# Substitutions in a minibinder against LeuO

A glutamine stood out in the binding site, a polar side chain on a helix otherwise lined there with small and hydrophobic residues. It belonged to the target, a segment of the probable HTH-type transcriptional regulator LeuO from Salmonella enterica I.

Target sequence: MPEVKTEKPHLLDMGKPQLRMVDLNLLTVFDAVMQEQNITRAAHTLGMSQPAVSNAVARLKVMFNDELFVRYGRGIQPTARAFQLFGSVRQALQLGAK

Starting binder, 75 residues: SNARLALQIVFAALLAAASAKSAKEMEKIFDEMESRLRSMLASVSDDDGEEKEYIERALKVLSDARERFRKFRAQ

Nothing was measured experimentally; all structures and binding effects were computed predictions.

The binder began with two of its three helices against the target. Helix 1 presented Leu7, Phe11, Leu14, Leu15 and Ala18. Helix 3 presented Tyr54, Phe69 and Phe72, along with Val61, Asp64 and Arg68, which gathered around that glutamine, target Gln91. In each round a script made substitutions in the best design so far, the incumbent.

## Round 1: Val61→Ala and Phe69→Ala

Tested together, Val61→Ala and Phe69→Ala were predicted to come out behind the incumbent. Val61 had rested against target Gln91 and Ala92, and Phe69 against Gln84 and Leu85. Ala61 kept only Gln91, Ala69 merely grazed Gln84, and the binder shifted. Helix 1 gained contacts with target Leu19, Leu24 and Phe64 but lost Val89, apparently a poor exchange overall.

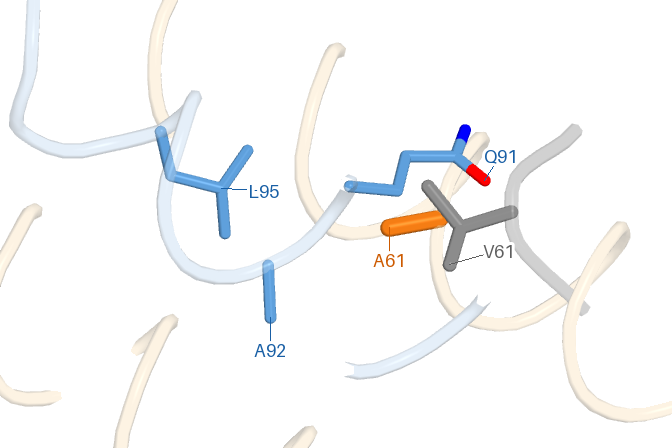
Val61→Ala, with the old side chain gray, the new one orange, and target Gln91, Ala92 and Leu95 blue. Dashes in these pictures mark polar contacts in a single prediction; the text follows the consensus of the predictions, so the two can differ.

## Round 2: Leu14→Ile and Met26→Ser

Leu14→Ile with Met26→Ser rendered the binder less potent in predicted binding. Leu14 had lain across target Ser88 and Val89, whereas isoleucine, which branches nearer the backbone, reached only Ser88. Binder position 26, on helix 2, had no lasting target contact with either side chain, though serine there may have affected the fold.

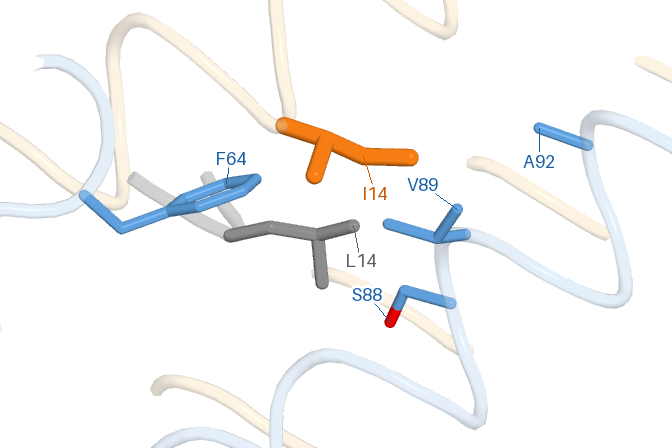
Leu14→Ile beside target Phe64, Ser88, Val89 and Ala92.

## Round 3: Gln8→Asp and Ala18→Trp

In the variant with Gln8→Asp and Ala18→Trp, the modelled hold on the target was far weaker. Position 8 stayed marginal. Trp18 kept the backbone hydrogen bond to target Arg81 but traded packing on Phe64 for Arg81, Gln84 and Leu85. It may have crowded helix 3, since binder Phe69 lost target Gln84 and binder Phe72 lost target Ala80.

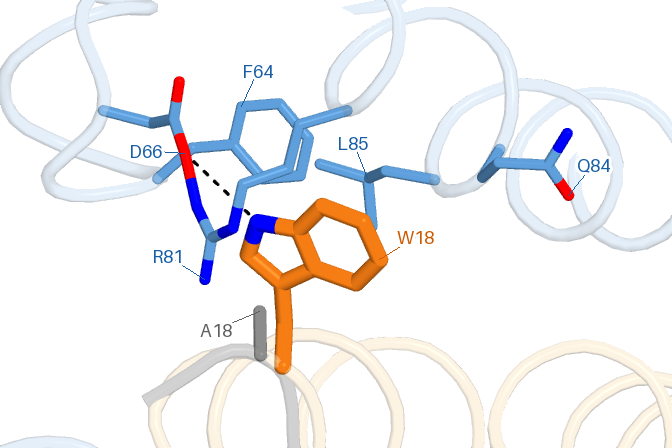
Ala18→Trp near target Phe64, Arg81, Gln84 and Leu85, with the old binder superposed on the new pose.

## Round 4: Val61→Ala

With the incumbent as the baseline, Val61→Ala alone sharply lowered predicted affinity. Valine had covered target Gln91 and Ala92, and without it the binder could not be placed reliably. The contacts did not explain why this fared worse than the double substitution in round 1.

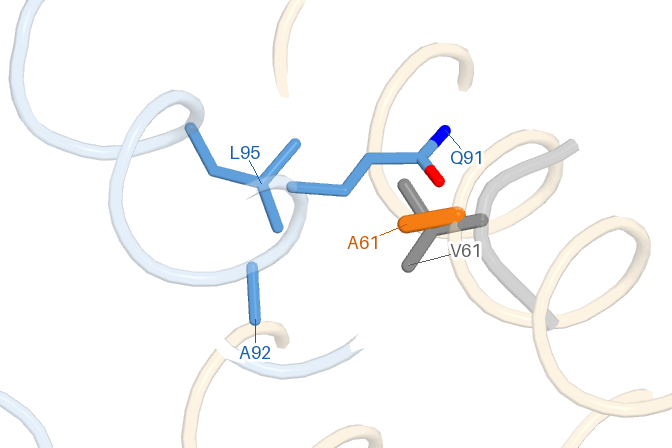
Val61→Ala with target Gln91, Ala92 and Leu95.

## Round 5: Arg68→Trp

Given Arg68→Trp, the variant was expected to fall far short of the incumbent in binding. Arg68 had lain over target Gly87 and hydrogen-bonded to Ser88 and Gln91. No trustworthy pose emerged with tryptophan, whose rigid ring probably could not reproduce the reach and hydrogen bonding of arginine.

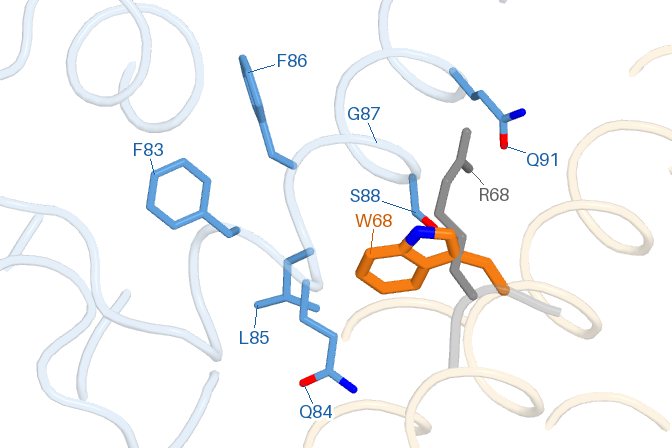
Arg68→Trp beside target Gln84, Gly87, Ser88 and Gln91.

## Round 6: Ile9→Phe

After Ile9→Phe, the complex was predicted to form about as readily as before. Ile9 had made no consistent contact, while the longer phenylalanine reached Leu19 in a target loop. This peripheral packing apparently added little, and the substitution was not kept.

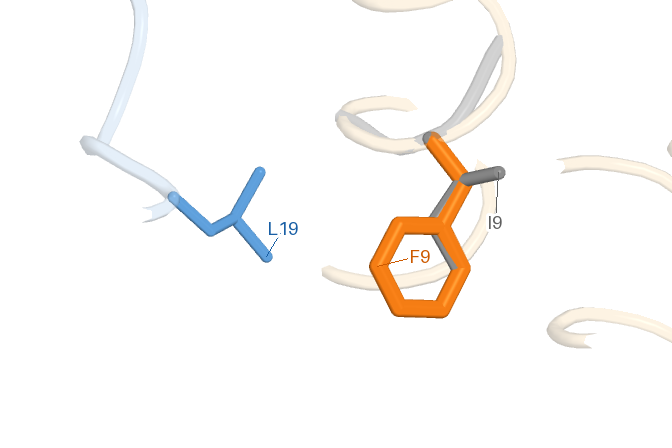
Ile9→Phe near target Leu19, with the old binder superposed on the new pose.

## Round 7: Leu14→Asn

When tested, Leu14→Asn came out far behind the incumbent in the predictions. Leucine's seat on target Ser88 and Val89 gave way to an uncertain binding mode. An amide is costly to bury without hydrogen-bond partners, which probably made asparagine a poor fit.

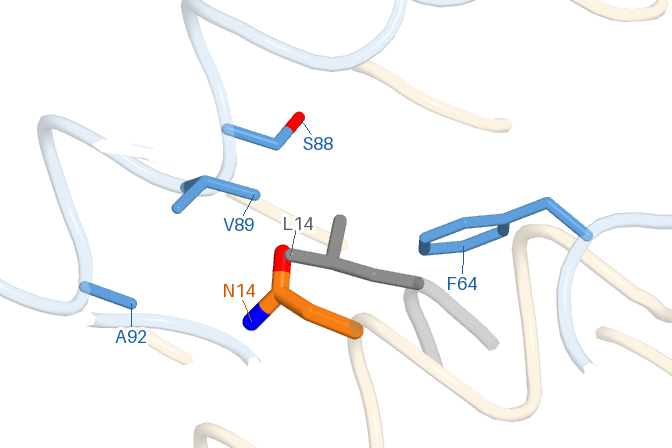
Leu14→Asn among target Phe64, Ser88, Val89 and Ala92.

## Round 8: Phe11→Trp and Val61→Thr

Phe11→Trp and Val61→Thr made for a less potent binder in the model. The larger ring at 11 kept target Leu27 and exchanged Asp23 for Phe64. Thr61, similar to valine in shape but more polar, kept target Gln91 and lost Ala92. Either substitution could have caused the decline.

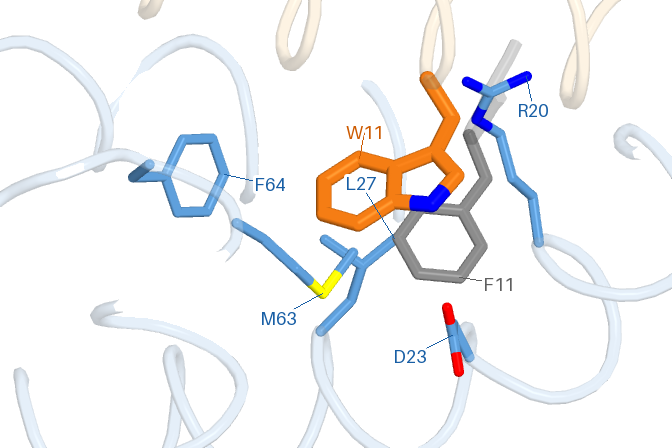
Phe11→Trp near target Asp23, Leu27, Met63 and Phe64.

## Round 9: Leu14→Val and Phe72→Trp

With Leu14→Val and Phe72→Trp, the binder's computed hold was much weaker. One shortened the side chain facing target Ser88 and Val89, and the other enlarged the ring facing Ala80, Arg81 and Gln84. The pose was too uncertain to show which mattered.

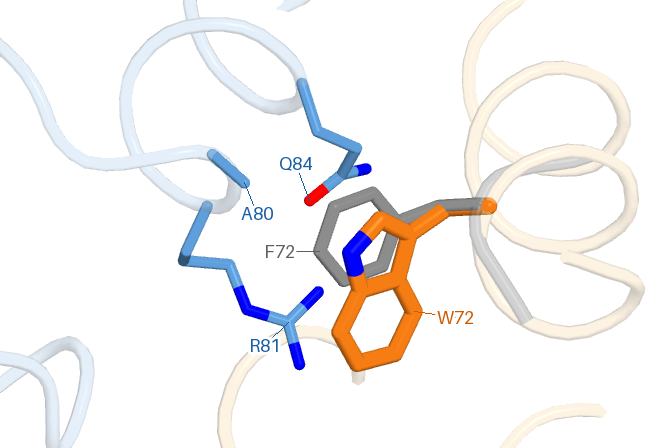
Phe72→Trp by target Ala80, Arg81 and Gln84, with the variant superposed on the earlier pose.

## Round 10: Tyr54→Phe and Phe72→Met

Relative to the incumbent, Tyr54→Phe with Phe72→Met lowered predicted affinity. Phe54 still leaned on target Leu95 but lacked the hydroxyl that had bonded to its backbone. Met72 kept target Gln84 while giving up Ala80 and Arg81. Fresh contacts from binder Arg4 and Gln8 to target Leu24 evidently did not compensate.

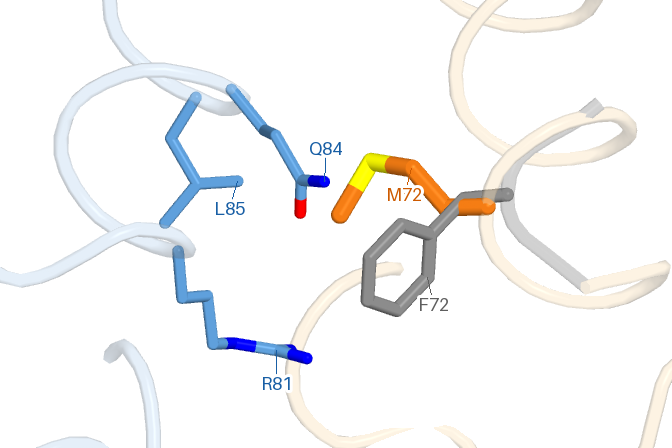
Phe72→Met by target Arg81, Gln84 and Leu85, with the old binder superposed on the new pose.

## Round 11: Leu7→Val

Given Leu7→Val, the variant was expected to roughly equal the incumbent in binding. Leucine had touched target Leu24 and Ala92, and valine met Leu95 instead. One hydrophobic arrangement seemed to stand in for another, and the incumbent stayed.

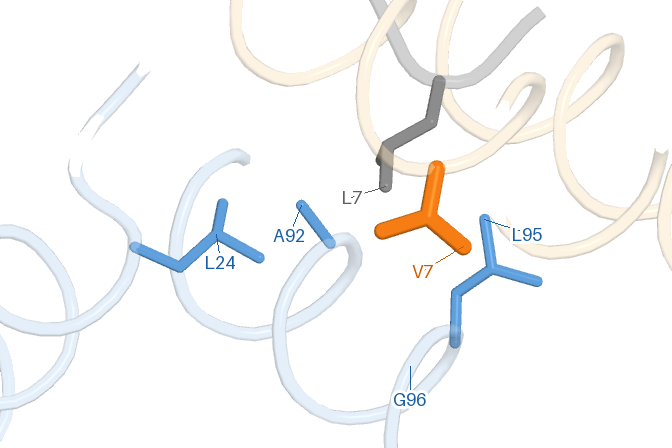
Leu7→Val among target Leu24, Ala92, Leu95 and Gly96.

## Round 12: Arg68→Lys

Once the binder underwent Arg68→Lys, its complex was predicted to form less readily. Lysine preserved the hydrogen bond to target Gln91 but lost the one to Ser88 and the contact with Gly87. Positive charge alone thus seemed insufficient, as arginine's broad guanidinium can bridge partners that a lone amine may not.

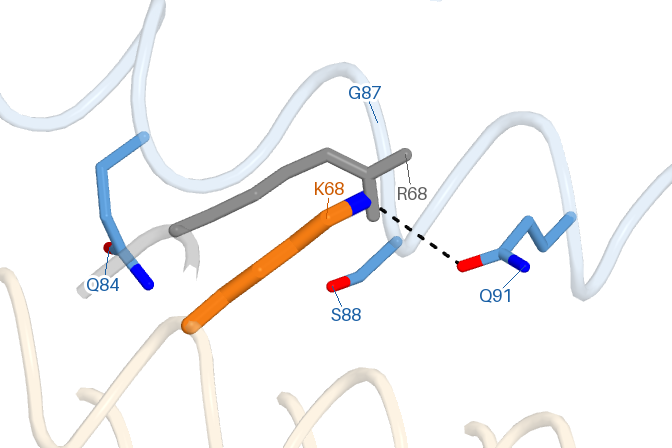
Arg68→Lys with target Gln84, Gly87, Ser88 and Gln91.

## Round 13: Val61→Tyr and Phe69→Ser

Tried together, Val61→Tyr and Phe69→Ser were predicted to land far behind the incumbent. No dependable pose was found. Tyrosine may have been too large for valine's place at target Gln91 and Ala92, and serine too small and polar to replace the ring at Gln84 and Leu85.

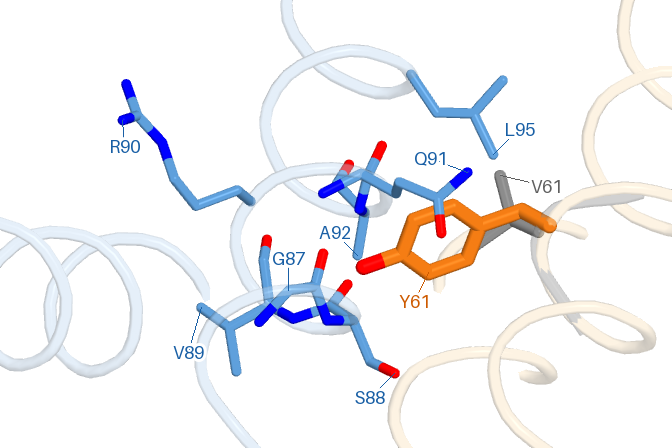
Val61→Tyr near target Ser88, Gln91, Ala92 and Leu95, with the variant superposed on the earlier pose.

## Round 14: Met33→Arg and Phe72→Ala

Met33→Arg with Phe72→Ala left the binder less potent in computed binding. Neither side chain at 33 engaged the target steadily. Ala72, like methionine before it, retained target Gln84 without Ala80 or Arg81. That suggested a role for the ring, although a charge at 33 might also have unsettled the fold.

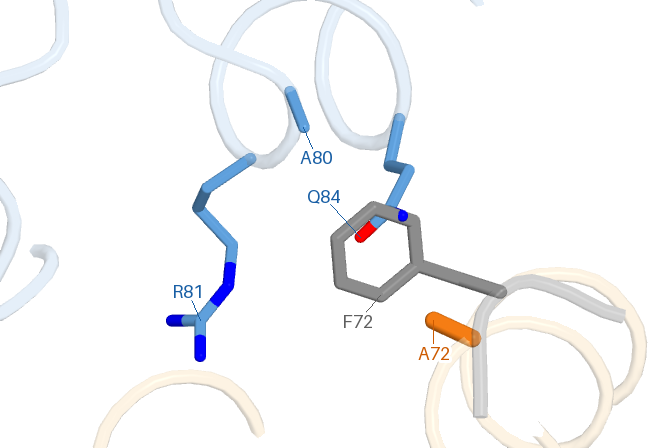
Phe72→Ala beside target Ala80, Arg81 and Gln84.

## Round 15: Ser19→Arg and Lys28→Arg

In the variant with Ser19→Arg and Lys28→Arg, the predicted hold was stronger, and it replaced the starting design as incumbent. Ser19 had only brushed target Met63, Phe64 and Asn65. In a shifted pose, Arg19 lay against Asn65 and hydrogen-bonded to the backbone of target Val62, near a helix end where carbonyls are often free. Position 28 still had no stable contact, making Arg19 the likelier contributor, though it was not tested alone.

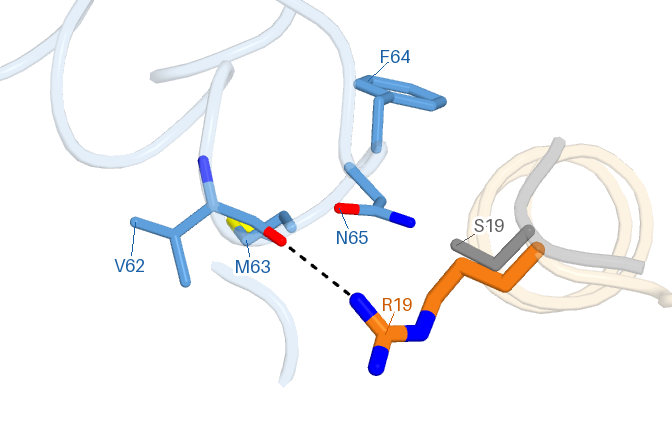
Ser19→Arg alongside target Val62, Met63, Phe64 and Asn65.

## Round 16: Leu15→Val

Against the new incumbent, Leu15→Val raised predicted affinity and was carried forward. Both side chains nestled against target Met63 and Phe64, so the contacts did not explain the gain. The shorter valine may have let the surfaces settle more closely.

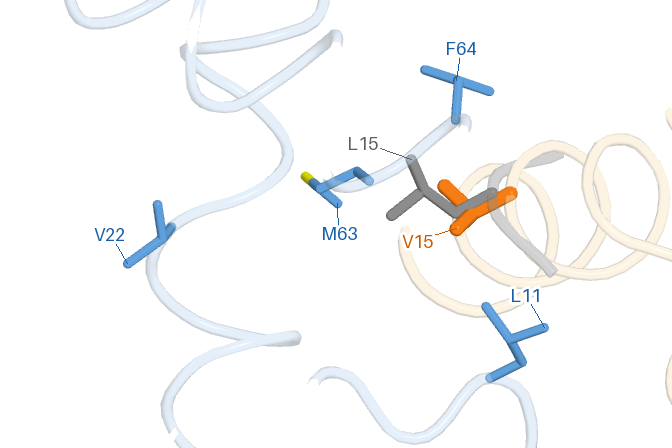
Leu15→Val among target Leu11, Val22, Met63 and Phe64.

## Round 17: Ala3→Arg and Phe11→Ala

Given Ala3→Arg and Phe11→Ala, the variant was expected to surpass the incumbent in binding, and both were kept. Position 3 went from no regular contact to skimming target Lys98. Phe11 had by then been resting on target Leu27, Met63 and Phe64, whereas Ala11 met Val22.

Binder Gln8 gained a hydrogen bond to the Val22 backbone, and binder Leu7 and Leu14 picked up target Gly96 and Val89, respectively. In exchange, Ala18 lost target Phe64, and Arg19 lost a bond it had acquired to the target Met63 backbone. Removing the ring plausibly made room for the target's loop, but the two substitutions were not separated.

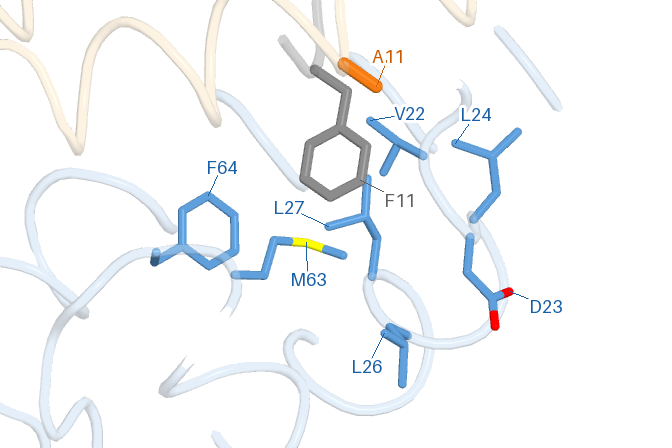
Phe11→Ala near target Val22, Leu27, Met63 and Phe64.

## Round 18: Leu14→Gly and Arg68→His

After Leu14→Gly and Arg68→His, the complex was predicted to form far less readily, and the incumbent stood. Glycine, with no side chain and little liking for helices, abandoned target Ser88 and Val89. His68 bonded to the backbone of target Gln84 in place of arginine's contacts with Gly87, Ser88 and Gln91. Both losses probably contributed.

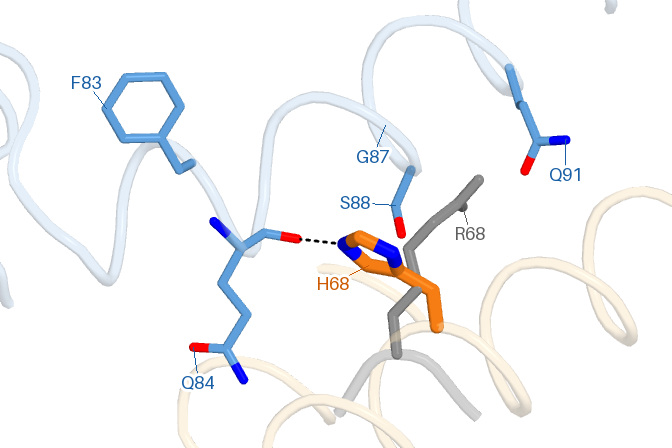
Arg68→His with target Gln84, Gly87, Ser88 and Gln91.

## The resulting design

The best design came from round 17 and carried Ala3→Arg, Phe11→Ala, Leu15→Val, Ser19→Arg and Lys28→Arg.

Final binder: SNRRLALQIVAAALVAAARAKSAKEMERIFDEMESRLRSMLASVSDDDGEEKEYIERALKVLSDARERFRKFRAQ

It was predicted to bind far better than the starting design, with a confidently modelled interface. Helix 2 also reached a target loop: binder Glu32 formed a salt bridge with target Lys16, while binder Met33 touched target Pro17 and binder Arg36 bonded to that proline's backbone.

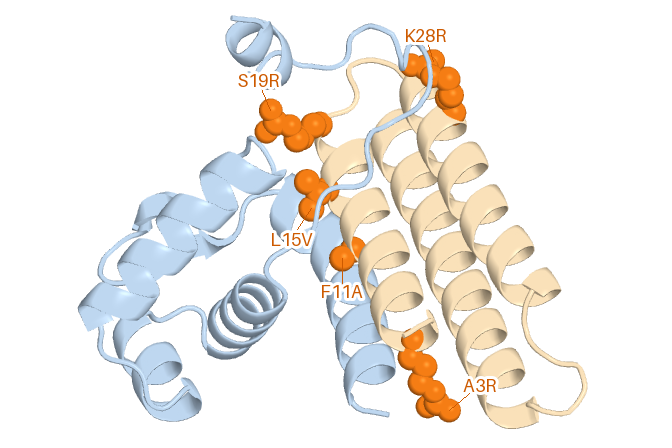
The final complex, with the target pale blue, the binder pale orange and the substituted side chains as orange spheres.

## What this target wanted from a binder

On binder helix 3, the predictions favored the original side chains. The clearest cases were arginine at 68, bridging target Ser88 and Gln91, and a compact hydrophobic valine at 61, against Gln91. Phenylalanines at 69 and 72, covering the target from Ala80 to Leu85, and tyrosine at 54, bonding to the Leu95 backbone, were supported only by paired substitutions. Binder Asp64 also bonded to Gln91 but was never varied.

On helix 1, they favored leucine at 14 against target Ser88 and Val89, and valine at 15 against Met63 and Phe64. Paired substitutions pointed to a small side chain at 11, beside the target's Val22 loop, and a long hydrogen-bond donor at 19, reaching the Val62 backbone. Positions 7 and 9 tolerated the hydrophobic alternatives tried.

The predictions argued against making position 14 polar, trimming Val61 or replacing Arg68, even with lysine. Less directly, they disfavored shortening Leu14, removing the rings at 69 and 72, and placing tryptophan at 11, 18 or 72.